# A nanobody against an HPr family phosphocarrier protein

The target is an HPr family phosphocarrier protein from a Christensenellaceae bacterium.

Target sequence: MKETPISIKSLLPFNRQQALRIVSKADNFRAQCLIKSKDGVINAKSVLGLMSLRPGDHRLSCNGVDEEQAHETLLELLSVMLSEK

Starting nanobody, numbered sequentially along the chain: QVQLVESGGGSVQAGGSLRLSCAASGNISNIAMMGWFRQGPGKEREGVASITVRGGTTYYTDSVKGRFTISQDNAKNTIYLQMNSLKPEDTAMYFCAGLLLSYGGILSPGLVNYWGRGTQVTVSS

The predicted pose of the binder on its target:
């Protein structure tokens, strides 16, 4: 399992287009990809889940055969989305 | 818009020490992490050390743990890399990096939003 804290407060809430971008990338991997917070766990492969994510302290968790590549790819996407604001 | 300026590089014999500095200027309010990368001859650029701007949490690649120390002076918008017990394998161009995403780990080049021009460190045997 590859899991790290992440700071994405300024991206939230995700709109549908942002959620679709994240799901599109996450679906390329076999790993389970979750965004964890004190309020619960959101599947990064779920558009509706991502759009429900609230500001706070988050952890990005990827678990599976390609967990390292999945984790890095999603971090890179989040970094790009931050630079676009 | 954001400028990162490294200094402190140079030549030193194995076992010696150097201290690198990186001053950030411009529109830096959204920088969440800063750190150091290095690129040796014929090698890919690799993360060395990083620090979160808020909270000051540090991360190091295994090959420098115990020898290198990253620190920050947020009043001067500057980070430092204290490099002790230098080895010839540490010879590289050292780059300052700024990230908009804060995360827990050693830096990947793909996460970097702003790069410095680099400062050369040469360690002779």
């Amino acid at each position: 399992m590859k899991e790290t804290p992440i700071s994405i407060k300024s991206l939230l809430p995700f709109n549908r287009q942002q959620a679709l971008r994240i799901v599109s990338k996450a679906d390329n991997f076999r790993a389970q990809c979750l965004i964890k917070s004190k309020d619960g766990v959101i599947n990064a492969k779920s558009v509706l889940g991502l759009m429900s994510l609230r500001p706070g302290d988050h952890r990005l968790s990827c678990n599976g055969v390609d967990e390292e590549q999945a984790h890095e790819t999603l971090l890179e996407l989040l970094s790009v989305m931050l630079s676009e604001k | 818009q954001v400028q990162l300026v490294e200094s402190g590089g140079g030549s030193v014999q194995a076992g010696g020490s150097l201290r690198l500095s990186c001053a950030a200027s411009g529109n830096i309010s959204n920088i969440a992490m800063m750190g150091w990368f290095r690129q040796g001859p014929g090698k890919e650029r690799e993360g060395v050390a990083s620090i979160t701007v808020r909270g000051g949490t540090t991360y190091y690649t295994d090959s420098v743990k115990g020898r290198f120390t990253i620190s920050q002076d947020n009043a001067k918008n500057t980070i430092y890399l204290q490099m002790n017990s230098l080895k010839p394998e540490d010879t590289a161009m050292y780059f300052c990096a700024g990230l908009l995403l804060s995360y827990g780990g050693i830096l990947s080049p793909g996460l970097v939003n702003y790069w410095g021009r680099g400062t050369q460190v040469t360690v002779s045997s």

All structures here are computed, and every verdict on binding is a prediction drawn from a modelled interface, with nothing measured.

## CDR3 along the target's helix and strand

Q: How would you describe the impact of the nanobody edits Y103W+L111Y+N113T on predicted binding?

A: Strongly negative, most likely, against the starting design, our initial baseline. There, Y103 and L111 rest on target L75, L111 also meets target E76, and both N113 and the L111 backbone hydrogen-bond to target S79. The mutant cannot be placed reliably, and no one edit can be singled out.

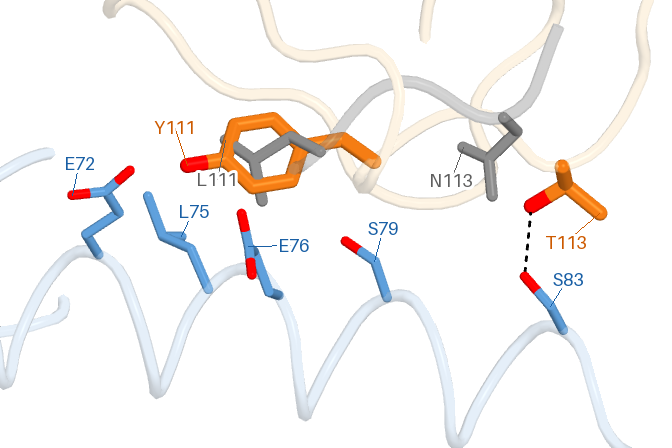
L111Y and N113T near target L75, E76 and S79, with old side chains gray, new ones orange and target residues blue. Dashes in these pictures mark polar contacts in a single prediction; some don't hold up in repeat predictions, and the text doesn't count them.

Q: With S102L, is predicted binding tightened or loosened?

A: Loosened greatly, by the look of it. Binder S102 makes a backbone-to-backbone hydrogen bond with S7 on a target strand, and the mutant has no dependable pose. Leucine keeps the same backbone groups, so its bulk may be what obstructs this close approach.

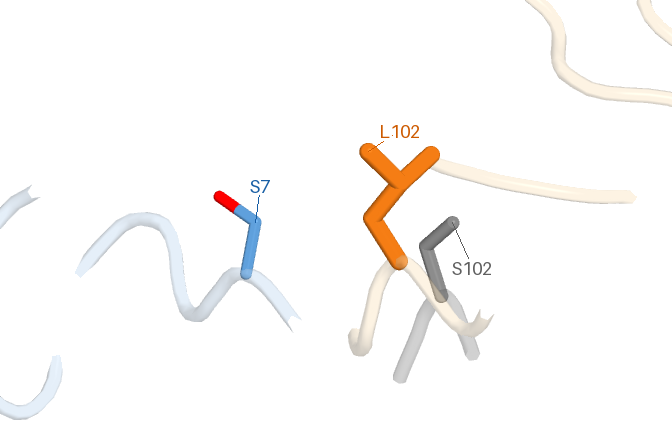
S102L beside target S7.

Q: What verdict would you give N113F for binding the target?

A: Very unfavourable; predicted binding goes far down. Binder N113 hydrogen-bonds to target S79, something a phenyl ring cannot do. The modelled complex becomes uncertain, plausibly because that polar link is missing.

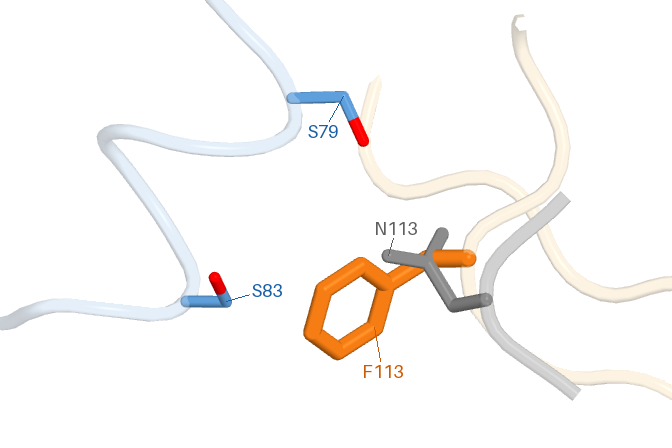
N113F with target S79 and S83.

Q: Is complex formation favoured or disfavoured by L101G?

A: Heavily disfavoured, in the prediction. Binder L101 lies against L75, S79 and L82 on the target helix. Glycine removes that nonpolar side chain and makes the loop more flexible, and either could explain why no convincing pose emerges.

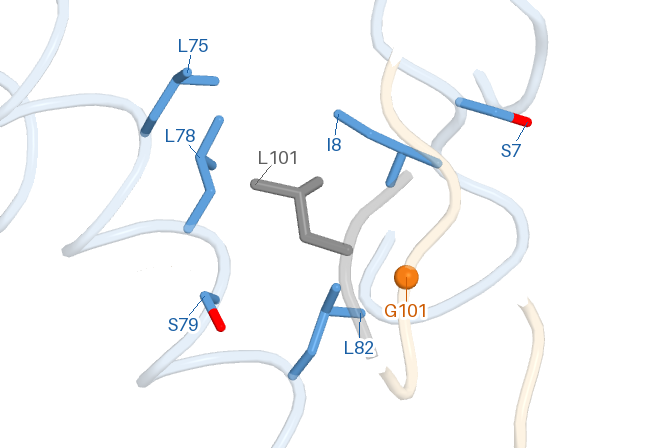
L101G among target I8, L75, S79 and L82.

Q: Does L101M give better predicted affinity than the baseline has?

A: No, much poorer. Methionine is hydrophobic and similar in size to leucine, yet it too leaves the binding mode unresolved. The surface around target L75 and L82 seems to need leucine's branched shape as well as its greasiness.

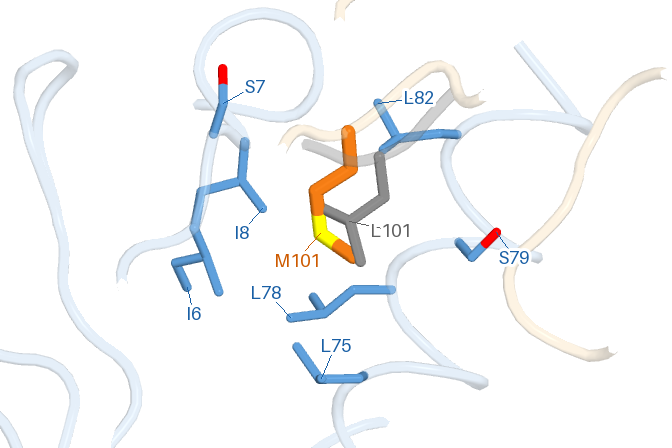
L101M among target I6, I8, L75 and L82.

Q: In the computational model, does N113G tighten or loosen the complex?

A: It loosens the complex, and the pose is again doubtful. Glycine has no bulk to clash with anything, so this loss supports the idea that the binder's asparagine is valued for its hydrogen bond to target S79.

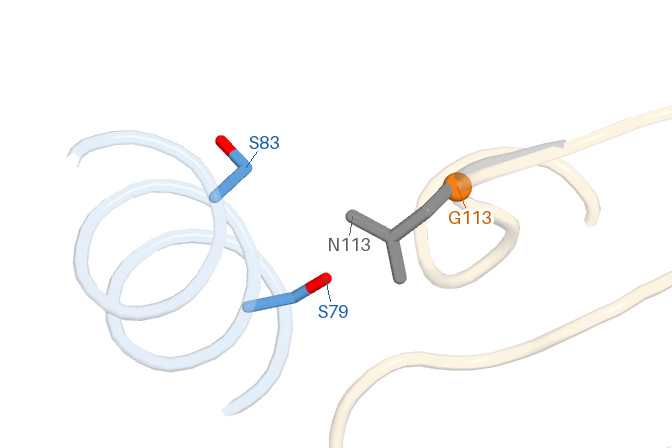
N113G laid onto the earlier design's pose, with target S79 and S83.

## CDR3 around target E72, L75 and S79

Q: How would you describe the impact of S108K on predicted binding?

A: Positive, most likely, and this mutant becomes the baseline. Binder S108 hydrogen-bonds to target E72, whereas the lysine only grazes it, so direct contacts do not explain the gain. A positive charge near the acidic target residues E72 and E76 may help even at a distance.

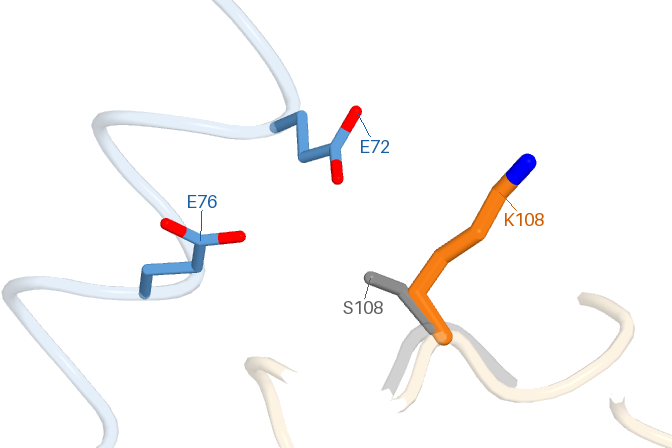
S108K near target E72 and E76.

Q: With L101P+Y103F+N113Y, is predicted binding tightened or loosened?

A: Much loosened, by the look of it, with no trustworthy pose. In the baseline, L101 contacts target L75 and L82, Y103 contacts target L75, and N113 bonds to both the backbone and side chain of target S79. Positions 101 and 113 have each proved sensitive alone, so this says little about Y103F.

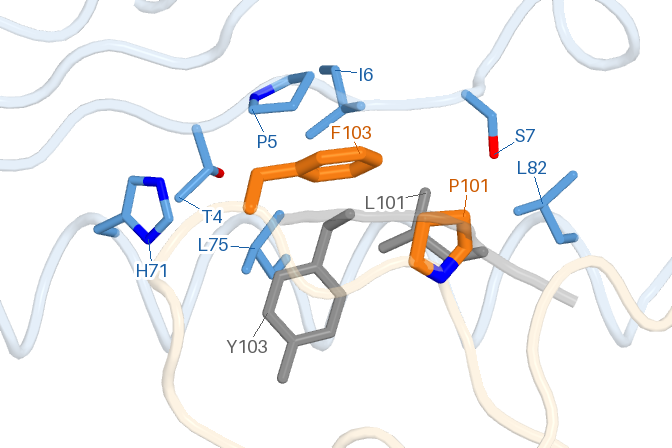
Y103F and L101P laid onto the earlier design's pose, with target P5, L75 and L82.

Q: What verdict would you give L111F?

A: Unfavourable; predicted binding goes down. The phenylalanine keeps leucine's contacts with target L75 and E76 and the backbone bond to target S79. It also reaches target E72, while binder Y103 gains contact with target H71. These additions do not account for the decline, and they show that touching more of the target need not mean fitting it better.

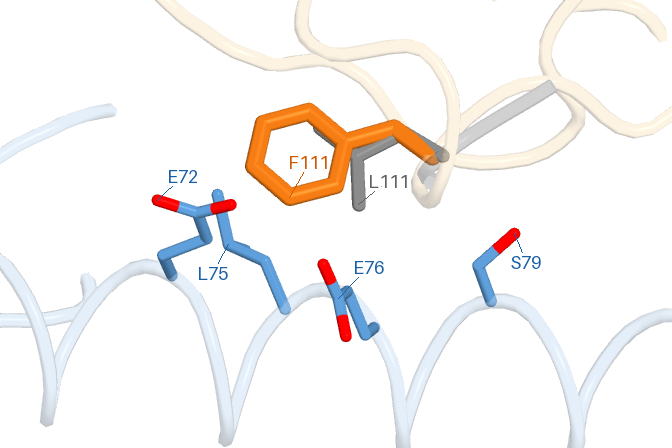
L111F against target E72, L75, E76 and S79.

Q: Is complex formation favoured or disfavoured by L100M+S102L+N113T?

A: Sharply disfavoured, as modelled. Binder L100 normally sits against target L82 and S83, S102 pairs with target S7, and N113 holds target S79. None of this can be confirmed in the mutant's uncertain pose. S102L is damaging by itself, so L100M cannot be judged here.

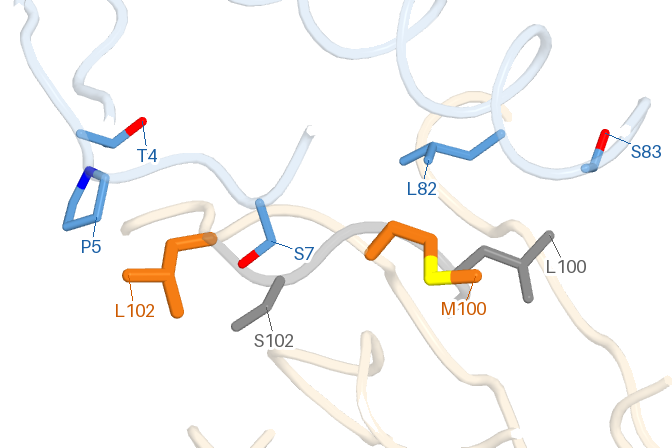
L100M and S102L with target S7, L82 and S83.

Q: Does L101P+S102H+N113T give better predicted affinity than the baseline has?

A: No, far poorer, and the model cannot settle on a complex. The edits replace the residues facing target L75 and L82, S7, and S79, respectively. Proline constrains the backbone, histidine is bulkier than serine, and threonine lacks asparagine's amide, so any of them could contribute.

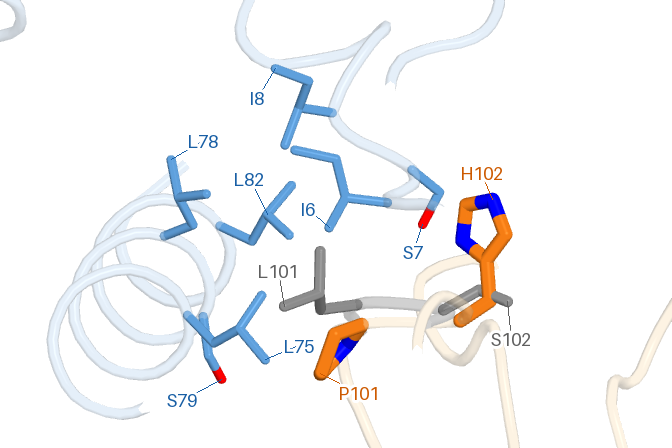
L101P and S102H laid onto the earlier design's pose, with target S7, L75 and L82.

Q: In the computational model, does Y103T tighten or loosen the complex?

A: It tightens the complex greatly, and joins S108K in the baseline. The tyrosine leans on target L75, while threonine only brushes target P5 and L75. Meanwhile, binder K108 comes to lie against target E72. Removing the large ring may let the loop seat better, and threonine's preference for an extended backbone could suit a position beside the strand pairing.

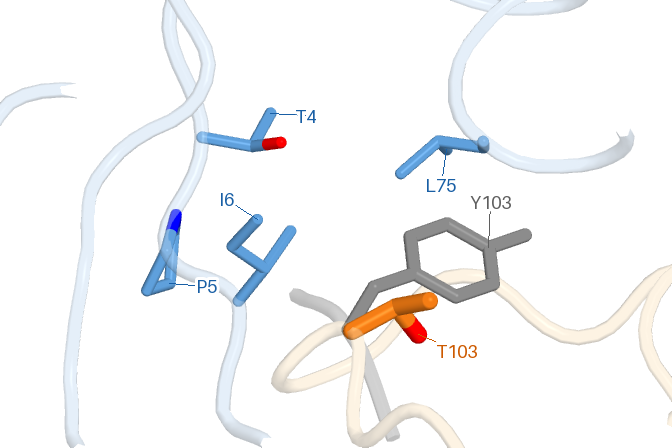
Y103T near target P5 and L75.

## CDR1, CDR2 and the rest of the binding face

Q: How would you describe the impact of I31P+G110H+L111Y on predicted binding?

A: Very negative, most likely, with no credible pose. In CDR1, the I31 backbone hydrogen-bonds to target K9. In CDR3, G110 skims target E76 and S79, and L111 rests on target L75 and E76. Proline might distort CDR1, and tyrosine recalls the unhelpful ring of L111F, but the effects cannot be separated.

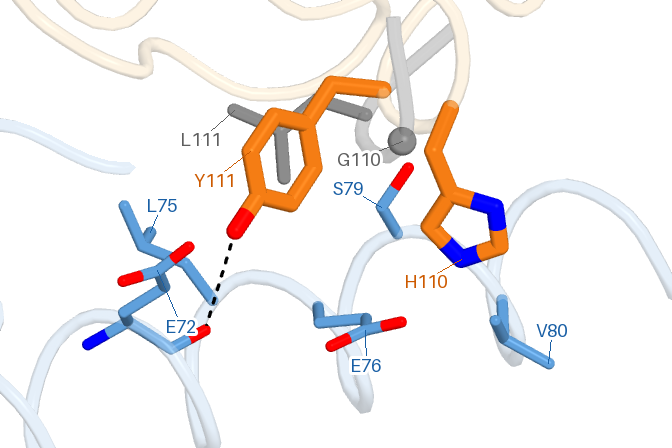
L111Y and G110H with target L75, E76 and S79.

Q: With R54D, is predicted binding tightened or loosened?

A: Seemingly neither, so the baseline stands. Reversing this CDR2 charge swaps a salt bridge with target D57 for one with target K9. Elsewhere, binder K108 loses both its packing and its salt bridge with target E72. The gains and losses may simply cancel.

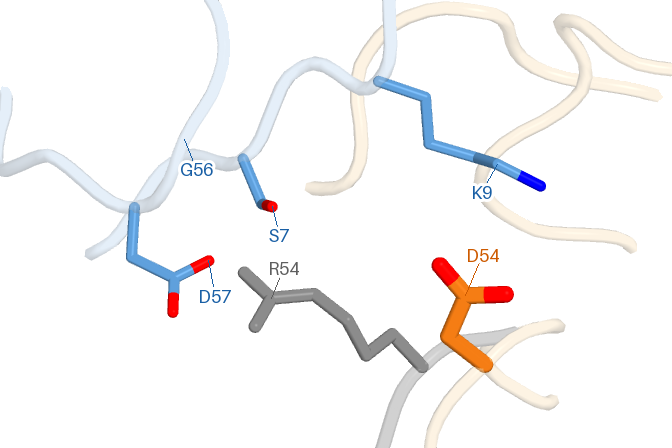
R54D with target K9 and D57.

Q: What verdict would you give K108R+L111K+N113L?

A: Highly unfavourable; predicted binding falls steeply and the pose is unreliable. Arginine could in principle keep binder K108's salt bridge to target E72. However, L111K puts a charge where leucine meets target L75, and N113L removes the amide that bonds to target S79. These are plausible culprits, though neither is isolated.

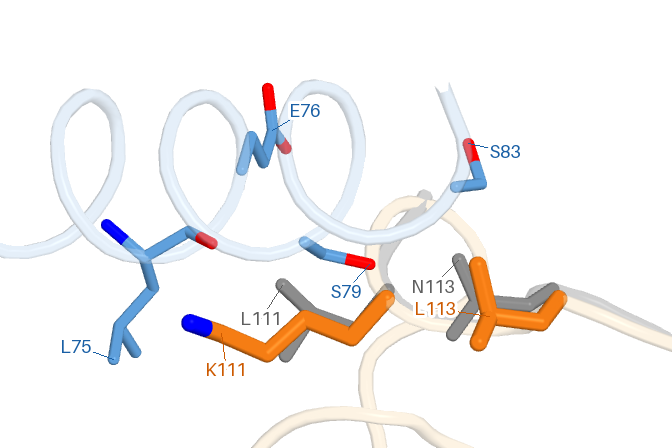
N113L and L111K laid onto the earlier design's pose, with target L75, E76 and S79.

Q: Is complex formation favoured or disfavoured by K108T+L111V+N113M?

A: Strongly disfavoured in the model, which finds no secure placement. Threonine gives up the charge facing target E72, valine shortens the reach toward target L75, and methionine cannot reproduce the hydrogen bonds to target S79. Their individual costs are unknown.

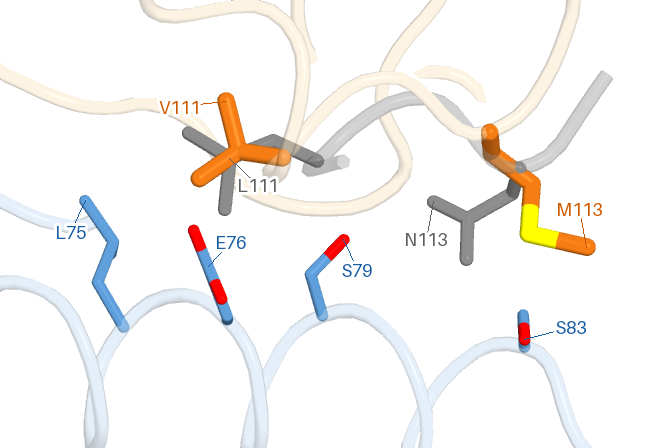
L111V and N113M with target L75, E76 and S79.

Q: Does I31Y give better predicted affinity than the baseline has?

A: No, much poorer, and the pose is in doubt. Binder I31 bonds to target K9 through its backbone, which tyrosine could also do, so the contacts offer no explanation. Perhaps the isoleucine helps hold CDR1 in shape.

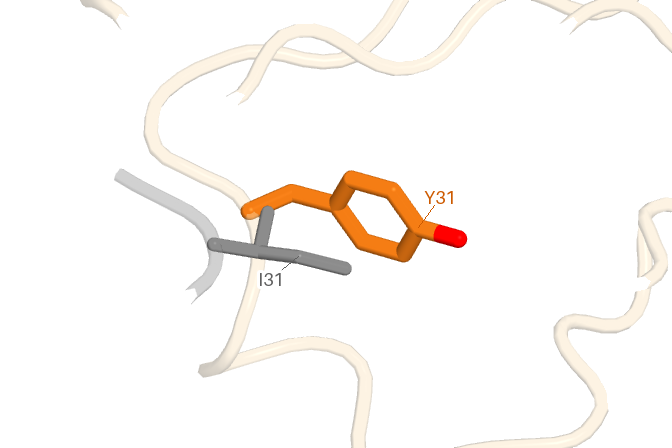
I31Y, with no target residue close enough to be drawn.

Q: In the computational model, does N30K+L100T+L101F tighten or loosen the complex?

A: It loosens the complex severely, leaving no clear binding mode. In the baseline, N30 hydrogen-bonds to target S10 and touches target L11. Binder L100 covers target L11, L82 and S83, while L101 nestles against target I6, I8, L75 and S79. The edits may disturb this largely hydrophobic patch, but blame cannot be apportioned.

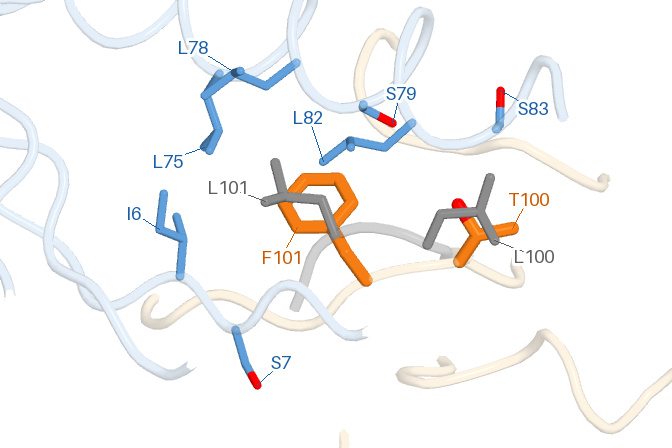
L101F and L100T with target I6, L75, L82 and S83.

Q: How would you describe the impact of V53T+R54D+G110R on predicted binding?

A: Positive, most likely, and all three edits are kept. Binder V53 scarcely reaches target K9, but threonine's hydroxyl hydrogen-bonds to it. Binder D54 lies against the same lysine and forms a salt bridge, replacing R54's bridge to target D57. Where G110 made only glancing contact, R110 rests on target E76 and pairs with its charge. Binder K108 loses its packing on target E72 but keeps the salt bridge. R54D alone is neutral, so the gain presumably needs V53T, G110R or both, possibly working with it.

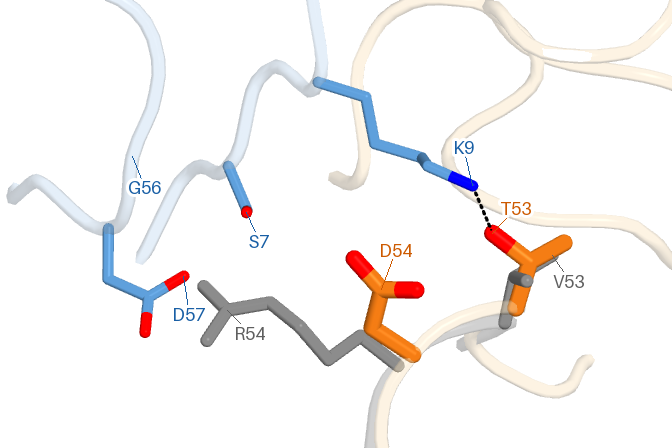
R54D and V53T with target K9 and D57.

## The whole interface

The best design carries V53T+R54D+Y103T+S108K+G110R. It is predicted to bind far better than the start, with a confidently modelled interface.

Final nanobody: QVQLVESGGGSVQAGGSLRLSCAASGNISNIAMMGWFRQGPGKEREGVASITTDGGTTYYTDSVKGRFTISQDNAKNTIYLQMNSLKPEDTAMYFCAGLLLSTGGILKPRLVNYWGRGTQVTVSS

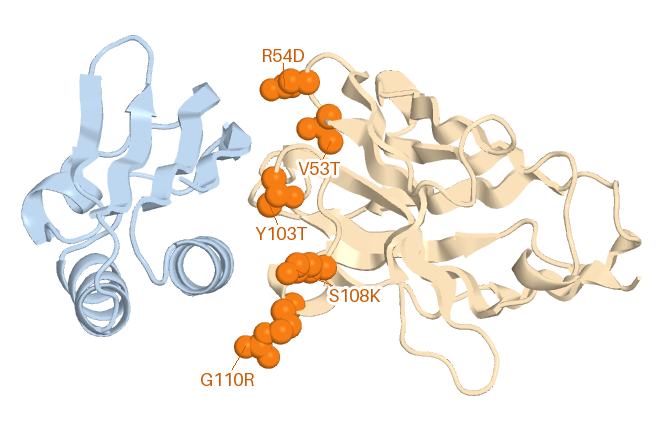
The final complex, with the target pale blue, the binder pale orange and side chains that differ from the start as orange spheres.

The predictions favour a hydrophobic centre made of binder leucines: L100 on target L11, L82 and S83, L101 on target I6, I8 and L75, and L111 on target L75 and E76. The evidence is firmest at 101, where even methionine fares badly, while position 100 is only tested alongside other edits.

They also favour keeping the hydrogen bonds around that centre. Binder S102 pairs its backbone with target S7, N113 and the L111 backbone hold target S79, and N30 bonds to target S10. Every mutant that replaces S102 or N113 loses ground. At binder position 103, a small threonine is strongly preferred to tyrosine.

At the edges, the models favour complementary charge and polarity: binder K108 and R110 facing target E72 and E76, and binder T53 and D54 facing target K9, although the edits at 53, 54 and 110 are supported only as a group. The changes to avoid, on these predictions, are bulk at binder position 102, an aromatic ring at 31 or 111, and any loss of L101 or the N113 amide.